# Nanobody substitutions against UPF0235 protein EKK54_05490

The target is UPF0235 protein EKK54_05490 from Pseudomonadota.

Target sequence: MVNDKFQLKSANELIVELYVQPGAKVSQVIGCHGERLKIKISSPPVDGKANQEVIDFFAKLFDIARRDVELISGEKSRNKRVLLRGDAQVFMDTLQKLIA

Starting nanobody, numbered sequentially along the chain: EVQLQASGGGFVQPGGSLRLSCAASGYTSYGLTVGWFRQAPGKEREFVSAISGVIRPKTYYADSVKGRFTISRDNSKNTVYLQMNSLRAEDTATYYCAPGGVNLNISSPDDYAYWGQGTQVTVSS

In silico complex, binder last:
Amino acid sequence: MVNDKFQLKSANELIVELYVQPGAKVSQVIGCHGERLKIKISSPPVDGKANQEVIDFFAKLFDIARRDVELISGEKSRNKRVLLRGDAQVFMDTLQKLIA
Amino acid sequence: EVQLQASGGGFVQPGGSLRLSCAASGYTSYGLTVGWFRQAPGKEREFVSAISGVIRPKTYYADSVKGRFTISRDNSKNTVYLQMNSLRAEDTATYYCAPGGVNLNISSPDDYAYWGQGTQVTVSS
């Protein structure tokens, strides 16, 4: 199992390493891209819109507030890092099921 | 892209029951919103039910089906089910399932994509 995609910062904070593919019709986790979680995002391939869709995607996926999803690096890159605030082990377990 | 196929339709008498299946291929439907819609001839496609969320799945129902229909998800089979009980003649329609995005308008067909073929449900004496 590769653990580089997911970093437990604390019991309540998970960092996720992402590879983001914009331009999809429906946002979805679709697997891995190297050591990153690969996601398709339903947005135009422009930085501001893709970043917003990434935040909205995780907030909806985990039923958490948008303020609990933070883009911590990669604003202008397909390689992004997000911080998820909440039950980090549950978040990690869920994401692992999506890529299994 | 994910493709969803509705099946399980058929002929049933009023008061009867039927279970529809929405099977996903390509990618898993786990983590997607899956919605059921129906369309009778000459009418617009109308919302029936949806299931959303992974940790605490949320279920949604049109008022006309509440208490009679139950939506569920079996992730091991990559399938969403619609259990339809106490069927009435007005439930006669082609039933469709489709995945939805992250937006919040659960009952709008415009927020769903990748529409597949439907399955016919006919409720008649």
């Amino acid at each position: 199992m590769v653990n580089d995609k997911f970093q437990l910062k604390s019991a309540n904070e998970l960092i996720v390493e992402l590879y983001v593919q914009p331009g999809a019709k429906v946002s979805q986790v679709i697997g891995c891209h190297g050591e990153r979680l690969k996601i398709k995002i339903s947005s135009p391939p422009v930085d501001g819109k893709a970043n917003q869709e990434v935040i909205d995607f995780f907030a909806k996926l985990f039923d958490i507030a948008r303020r609990d999803v933070e883009l911590i690096s990669g604003e202008k890159s397909r390689n992004k890092r997000v911080l998820l605030r909440g039950d980090a082990q549950v978040f990690m377990d869920t994401l692992q099921k999506l890529i299994a | 892209e994910v493709q969803l196929q509705a099946s399980g339709g058929g002929f049933v008498q009023p008061g009867g029951s039927l279970r529809l299946s929405c099977a996903a291929s390509g990618y898993t439907s786990y983590g997607l919103t899956v919605g059921w819609f129906r369309q009778a001839p000459g009418k617009e496609r109308e919302f029936v039910s949806a299931i959303s969320g992974v940790i605490r799945p949320k279920t949604y129902y049109a008022d006309s089906v509440k208490g009679r229909f139950t939506i569920s998800r079996d992730n091991s089979k990559n399938t969403v089910y619609l259990q339809m009980n106490s069927l009435r003649a007005e439930d006669t329609a082609t039933y469709y399932c489709a995945p939805g995005g992250v937006n919040l308008n659960i009952s709008s067909p415009d927020d769903y994509a990748y529409w597949g073929q439907g399955t016919q449900v006919t409720v008649s004496s």

All structures and changes in binding here come from computation, not measurement.

Mutant 1. With its isoleucine 55 to tryptophan and glycine 100 to tryptophan, would the nanobody grip the target more firmly? Prediction: no, far less firmly. Originally, binder Ile55 rests against target Phe62 and Val90, and binder Gly100 grazes target Val26. The mutant has no reliable pose, perhaps because one or both rings cannot fit.

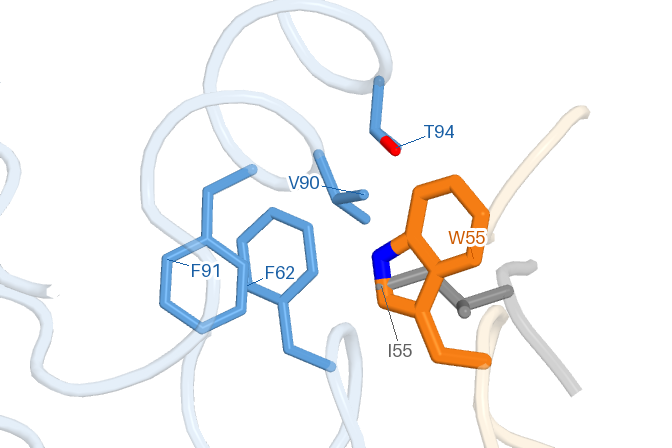
Isoleucine 55 to tryptophan near target Phe62, Val90, Phe91 and Thr94, with the old side chain gray, the new orange and target residues blue. Each close-up shows one of several predicted models, with close polar atoms joined by dashes; the text follows the consensus of the predictions, so the two can differ.

Mutant 2. Do leucine 32 to proline and asparagine 103 to lysine damage the interface? Prediction: no, binding likely benefits. The nanobody shifts, and its residue 32 leaves target Gln28 for Phe57, Lys60 and Leu61. Binder residue 103, once scarcely reaching target Lys60, forms a salt bridge with target Asp56. Binder Tyr30 and Val54 gain backbone hydrogen bonds to target Val29 and Leu61, respectively, and Ser29 replaces Thr28 in bonding to target Gln28. Both substitutions carry forward in the new parent sequence.

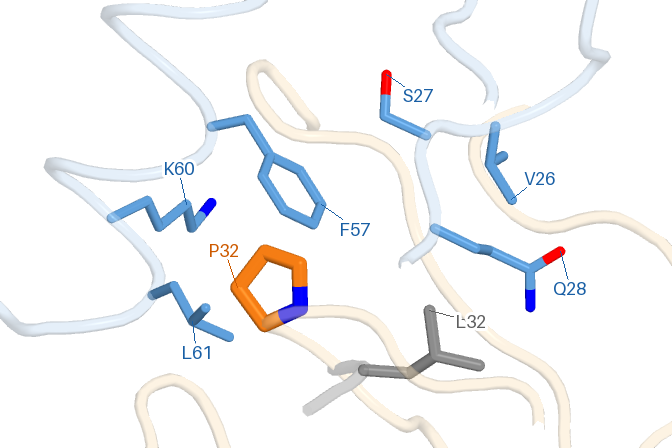
Leucine 32 to proline, with target Gln28, Phe57, Lys60 and Leu61.

Mutant 3. Do tyrosine 27 to asparagine and valine 102 to alanine affect binding? Prediction: they seem to, as binding weakens. Binder residue 27 loses target Ile30, while binder Ala102 keeps target Asp56 and Lys60 but gives up Glu53 and Phe57. The new Tyr30 backbone bond also goes. Reduced nonpolar contact may be responsible, and the parent sequence stays.

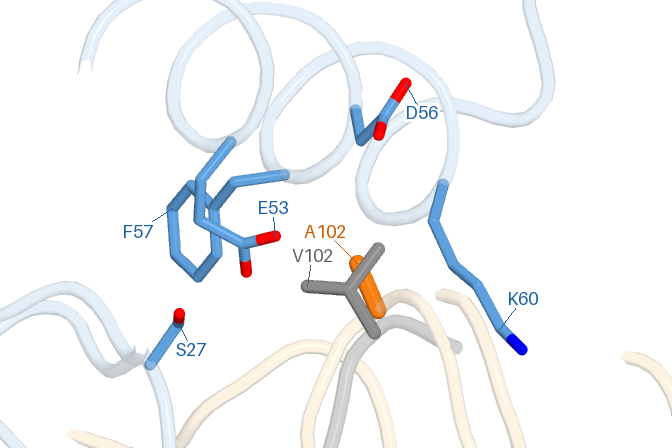
Valine 102 to alanine, with target Glu53, Asp56, Phe57 and Lys60.

Mutant 4. Is it true that threonine 28 to aspartate and proline 99 to serine would impair recognition? Prediction: true, and severely. In the parent sequence, binder Thr28 skims target Val29, Ile30, Gly31 and Leu98, and binder Pro99 lies against target Val26 and Gln28. No dependable pose emerges. Charge beside nonpolar residues could be costly, as could losing proline's rigidity.

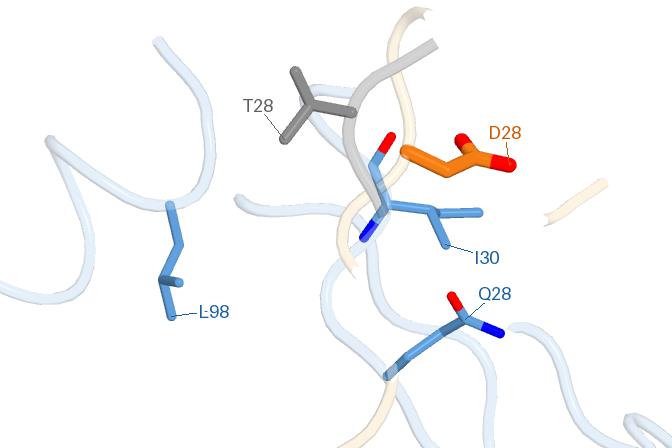
Threonine 28 to aspartate, with target Gln28, Ile30 and Leu98.

Mutant 5. Before we order arginine 56 to proline and tyrosine 114 to phenylalanine, do they hurt binding? Prediction: yes, it suffers badly. Binder Arg56 normally makes a salt bridge and a hydrogen bond with target Asp63. Binder Tyr114 bonds to the backbone of target Lys25 and also contacts Val26 and Gln28. The mutant's placement is uncertain, plausibly because removing the charge or the hydroxyl breaks an anchor.

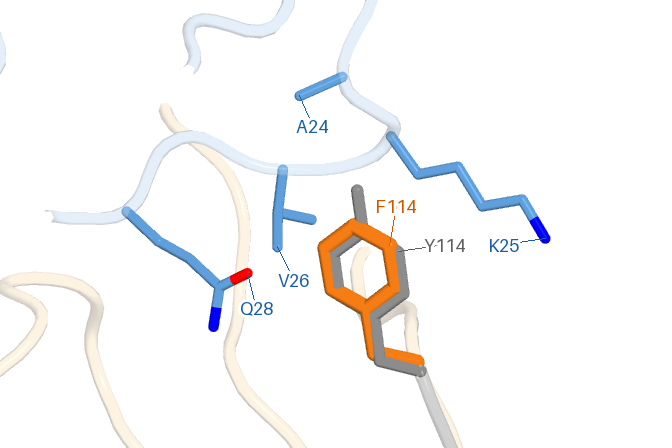
Tyrosine 114 to phenylalanine, laid onto the parent's pose, with target Lys25, Val26 and Gln28.

Mutant 6. If the parent sequence acquires tyrosine 27 to serine and glycine 100 to valine, which way does binding move? Prediction: most likely sharply downward. No convincing pose remains. Serine may be too short to replace binder Tyr27 against target Ile30, and valine may crowd the spot where binder Gly100 approaches target Val26.

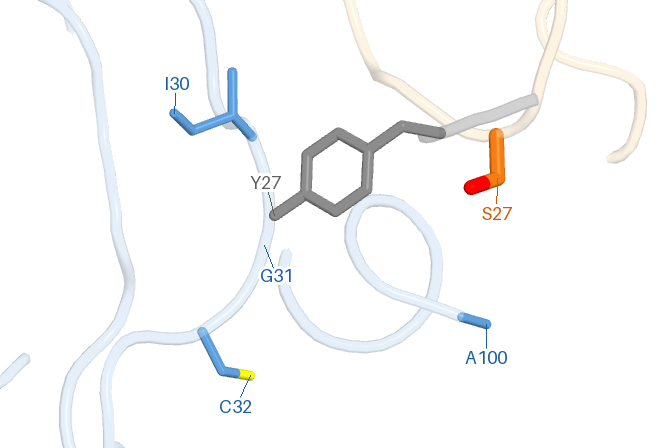
Tyrosine 27 to serine, with target Ile30, Gly31 and Cys32.

Mutant 7. Would proline 32 to valine and valine 102 to tryptophan give a firmer hold? Prediction: no, a much looser one. Binder Pro32 and Val102 both sit against the target helix bearing Phe57 and Lys60. The mutant cannot be placed with confidence, suggesting little room for at least one of these side chains.

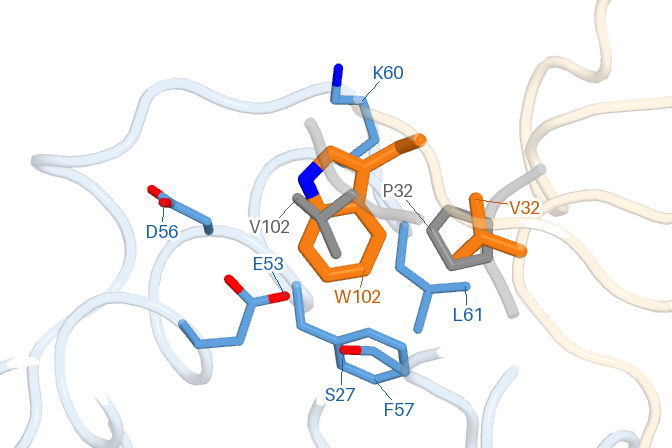
Proline 32 to valine and valine 102 to tryptophan, with target Asp56, Phe57, Lys60 and Leu61.

Mutant 8. Do glycine 100 to serine and tyrosine 114 to arginine harm the interface? Prediction: yes, likely a great deal. No trustworthy pose is found. Arginine replaces the binder ring lying on target Lys25 and Val26 and could repel that lysine, while even serine may be too large at binder position 100.

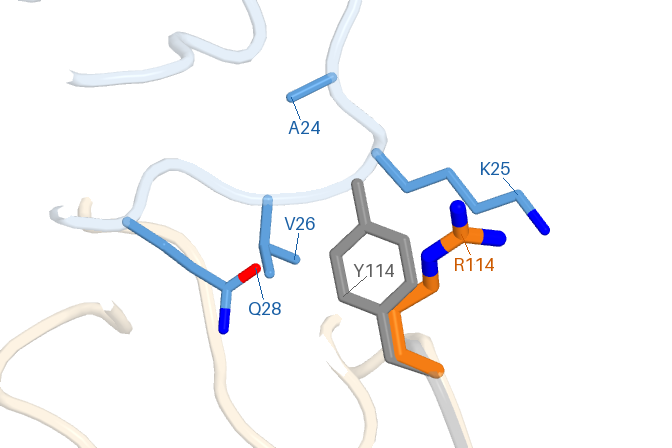
Tyrosine 114 to arginine, laid onto the parent's pose, with target Lys25, Val26 and Gln28.

Mutant 9. Do glycine 31 to valine and serine 52 to arginine change binding? Prediction: apparently so, as it weakens. Binder residue 31 trades glancing contacts, including target Phe57 and Leu61, for packing against target Val26 and Gln28. Binder residue 52, previously just brushing target Lys60, now presses a like charge against it, and binder Val102 loses its hydrogen bond to that lysine. Either substitution could be responsible.

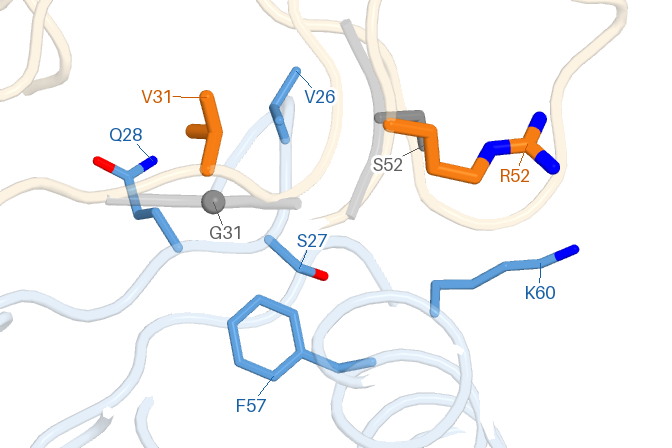
Glycine 31 to valine and serine 52 to arginine, with target Val26, Gln28 and Lys60.

Mutant 10. Tyrosine 27 to isoleucine and proline 99 to asparagine would impair recognition: true? Prediction: true, greatly. The pose becomes unreliable. Isoleucine may not reach target Ile30 as binder Tyr27 does, and polar asparagine may be a poor substitute for the binder's proline ring against target Val26.

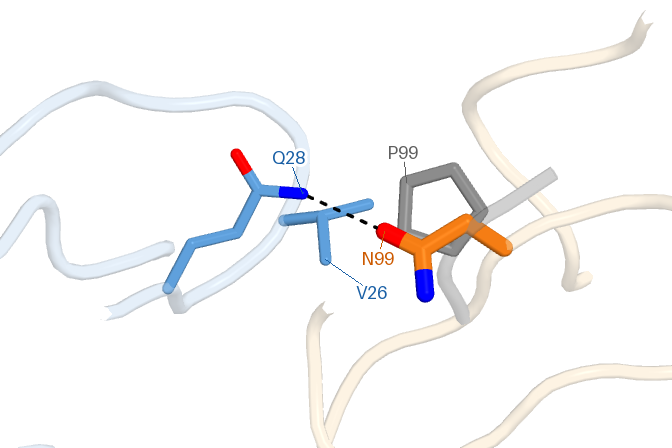
Proline 99 to asparagine, with target Val26 and Gln28.

Mutant 11. Before proline 32 to alanine and isoleucine 55 to valine go on the order sheet, do they hurt binding? Prediction: no, they are essentially neutral. Binder Ala32 loses target Phe57 but keeps Lys60 and Leu61. Binder Val55 keeps target Phe62 and Val90, exchanging Phe91 for Thr94. Slightly smaller nonpolar residues seem acceptable, though neither is carried forward.

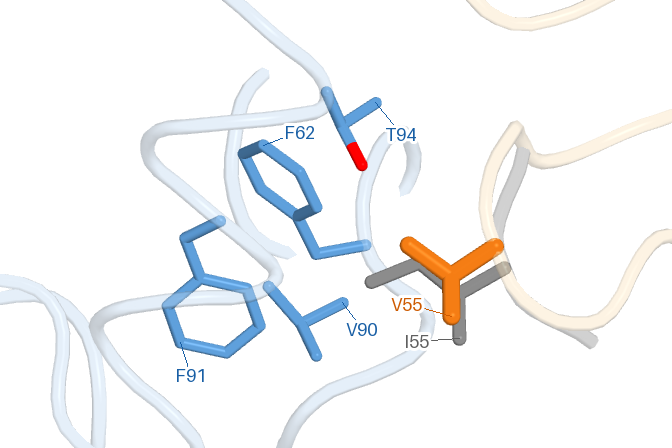
Isoleucine 55 to valine, with target Phe62, Val90, Phe91 and Thr94.

Mutant 12. Given tyrosine 27 to phenylalanine and threonine 33 to asparagine, where does binding go? Prediction: downward, most likely. Binder Phe27 keeps target Ile30 and adds Gly31, while binder residue 33 still only grazes target Lys60. These contacts do not explain the decline. Elsewhere, binder Val54 loses target Phe62, and binder Val102 loses target Glu53 and its hydrogen bond to Lys60.

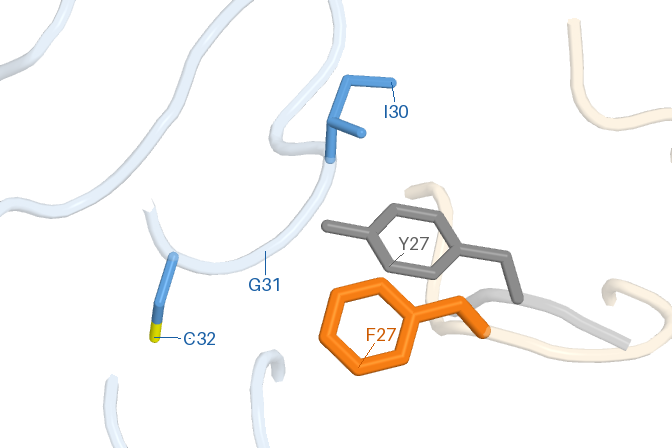
Tyrosine 27 to phenylalanine, with target Ile30, Gly31 and Cys32.

Mutant 13. Would the nanobody hold on more firmly with tyrosine 27 to asparagine and valine 102 to tyrosine? Prediction: no, far less firmly. It has no credible pose. Mutant 3 also carries Asn27, keeps a pose and declines less, so tyrosine seems worse than alanine at binder position 102, probably crowding the target helix around Phe57.

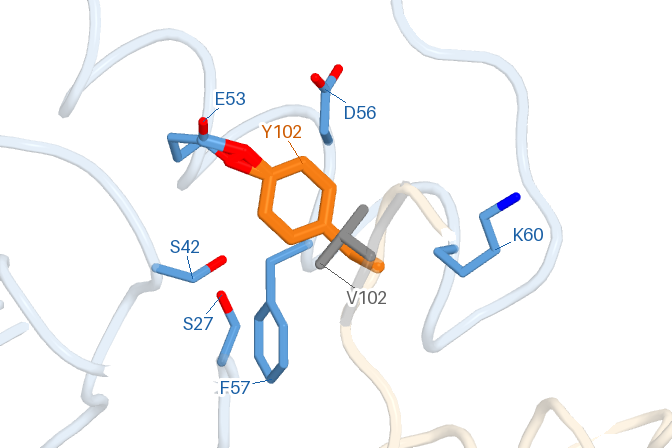
Valine 102 to tyrosine, with target Glu53, Asp56, Phe57 and Lys60.

Mutant 14. Do glycine 53 to phenylalanine and valine 102 to phenylalanine damage the interface? Prediction: yes, binding likely suffers heavily. Again the pose is unresolved after a ring replaces binder Val102 against the target helix. Binder Gly53 lightly touches target Lys60 and Leu61, so added bulk there could also interfere.

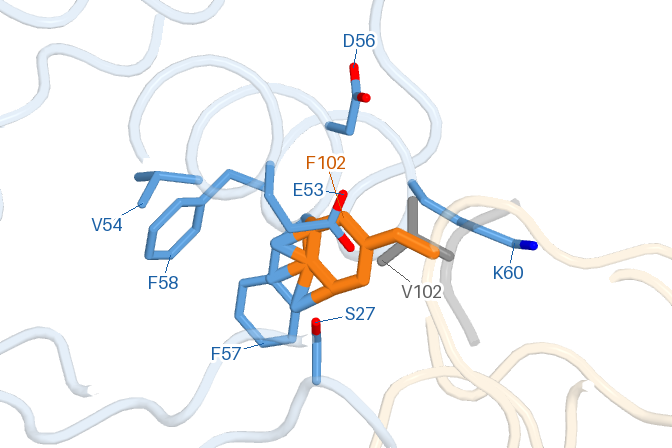
Valine 102 to phenylalanine, with target Glu53, Asp56, Phe57 and Lys60.

Mutant 15. Do serine 52 to glycine and isoleucine 55 to glutamine affect binding? Prediction: they seem to, weakening it drastically. The mutant has no dependable placement. Binder Ser52 hardly meets target Lys60, whereas binder Ile55 nestles against target Phe62, Val90 and Phe91. A polar amide probably suits that greasy patch poorly, though glycine might also loosen the loop.

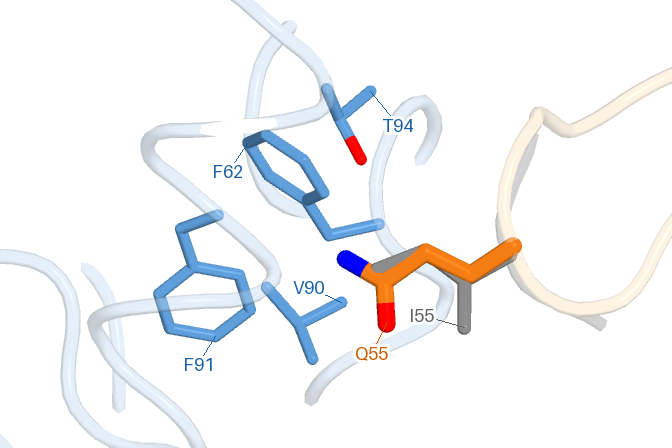
Isoleucine 55 to glutamine, with target Phe62, Val90, Phe91 and Thr94.

Mutant 16. True or false: would tyrosine 30 to histidine and isoleucine 55 to arginine impair recognition? Prediction: true, severely. No reliable pose survives. Histidine offers less nonpolar surface than binder Tyr30 presents to target Leu61 and Leu98, and arginine brings charge to the hydrophobic patch around target Phe62. Either could be costly.

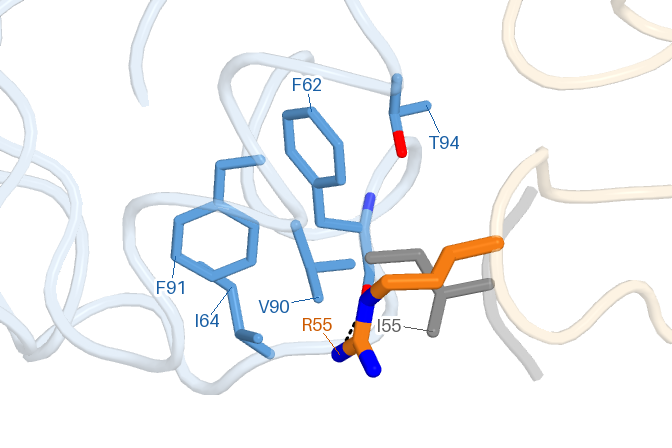
Isoleucine 55 to arginine, with target Phe62, Ile64, Val90 and Phe91.

Mutant 17. Before we order serine 52 to arginine and proline 57 to valine, do they hurt binding? Prediction: no, they help greatly. Binder Arg52 puts a like charge near target Lys60, and binder residue 57 has no stable target contact before or after, so neither directly explains the gain. Elsewhere, binder Thr28 gains packing against target Ile99, and binder Tyr30 against target Val29 and Leu95. Replacing proline may let the loops resettle, but neither substitution is tested alone. Both carry forward.

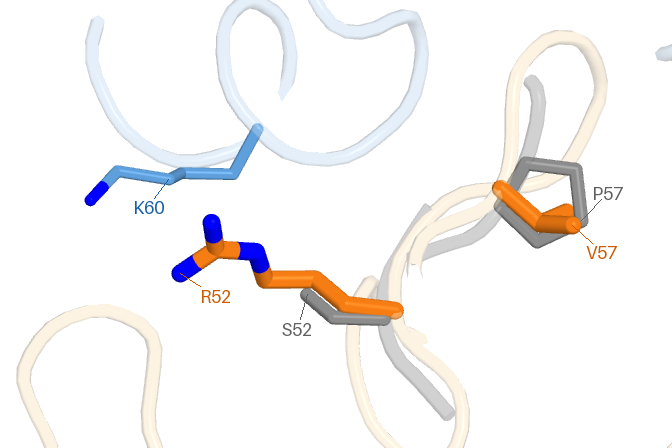
Serine 52 to arginine and proline 57 to valine, with target Lys60.

Mutant 17 is the best design overall, predicted to bind far better than the start. It carries Pro32, Arg52, Val57 and Lys103, and its modelled interface is confident.

Final sequence: EVQLQASGGGFVQPGGSLRLSCAASGYTSYGPTVGWFRQAPGKEREFVSAIRGVIRVKTYYADSVKGRFTISRDNSKNTVYLQMNSLRAEDTATYYCAPGGVKLNISSPDDYAYWGQGTQVTVSS

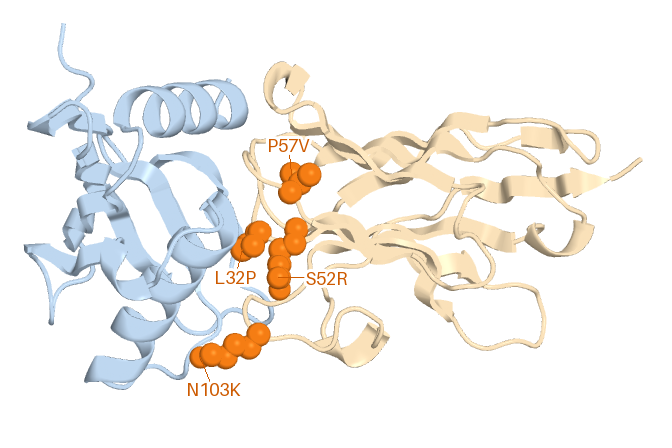
The final complex, with the target pale blue, the binder pale orange and side chains that differ from the start as orange spheres.

The predictions favor nonpolar contact with the target's helices. Binder Tyr30 covers target Leu61, Leu95 and Leu98, and binder Val54 meets target Leu61 and Phe62, both adding backbone hydrogen bonds. Binder position 55 appears to need isoleucine or valine against target Phe62 and Val90. Compact side chains suit target Phe57 and its neighbors: proline or alanine at binder position 32, and valine at 102.

Around this core, the predictions favor positive binder residues at 56 and 103, facing target Asp63 and Asp56 respectively. They also favor keeping binder Tyr114 against target Lys25, and Pro99 and Gly100 near target Val26.

They disfavor aromatic rings at binder position 102, polar or oversized residues at 55, added bulk at 100 and replacing Tyr27. Because every mutant pairs two substitutions, these preferences for single positions remain inferences.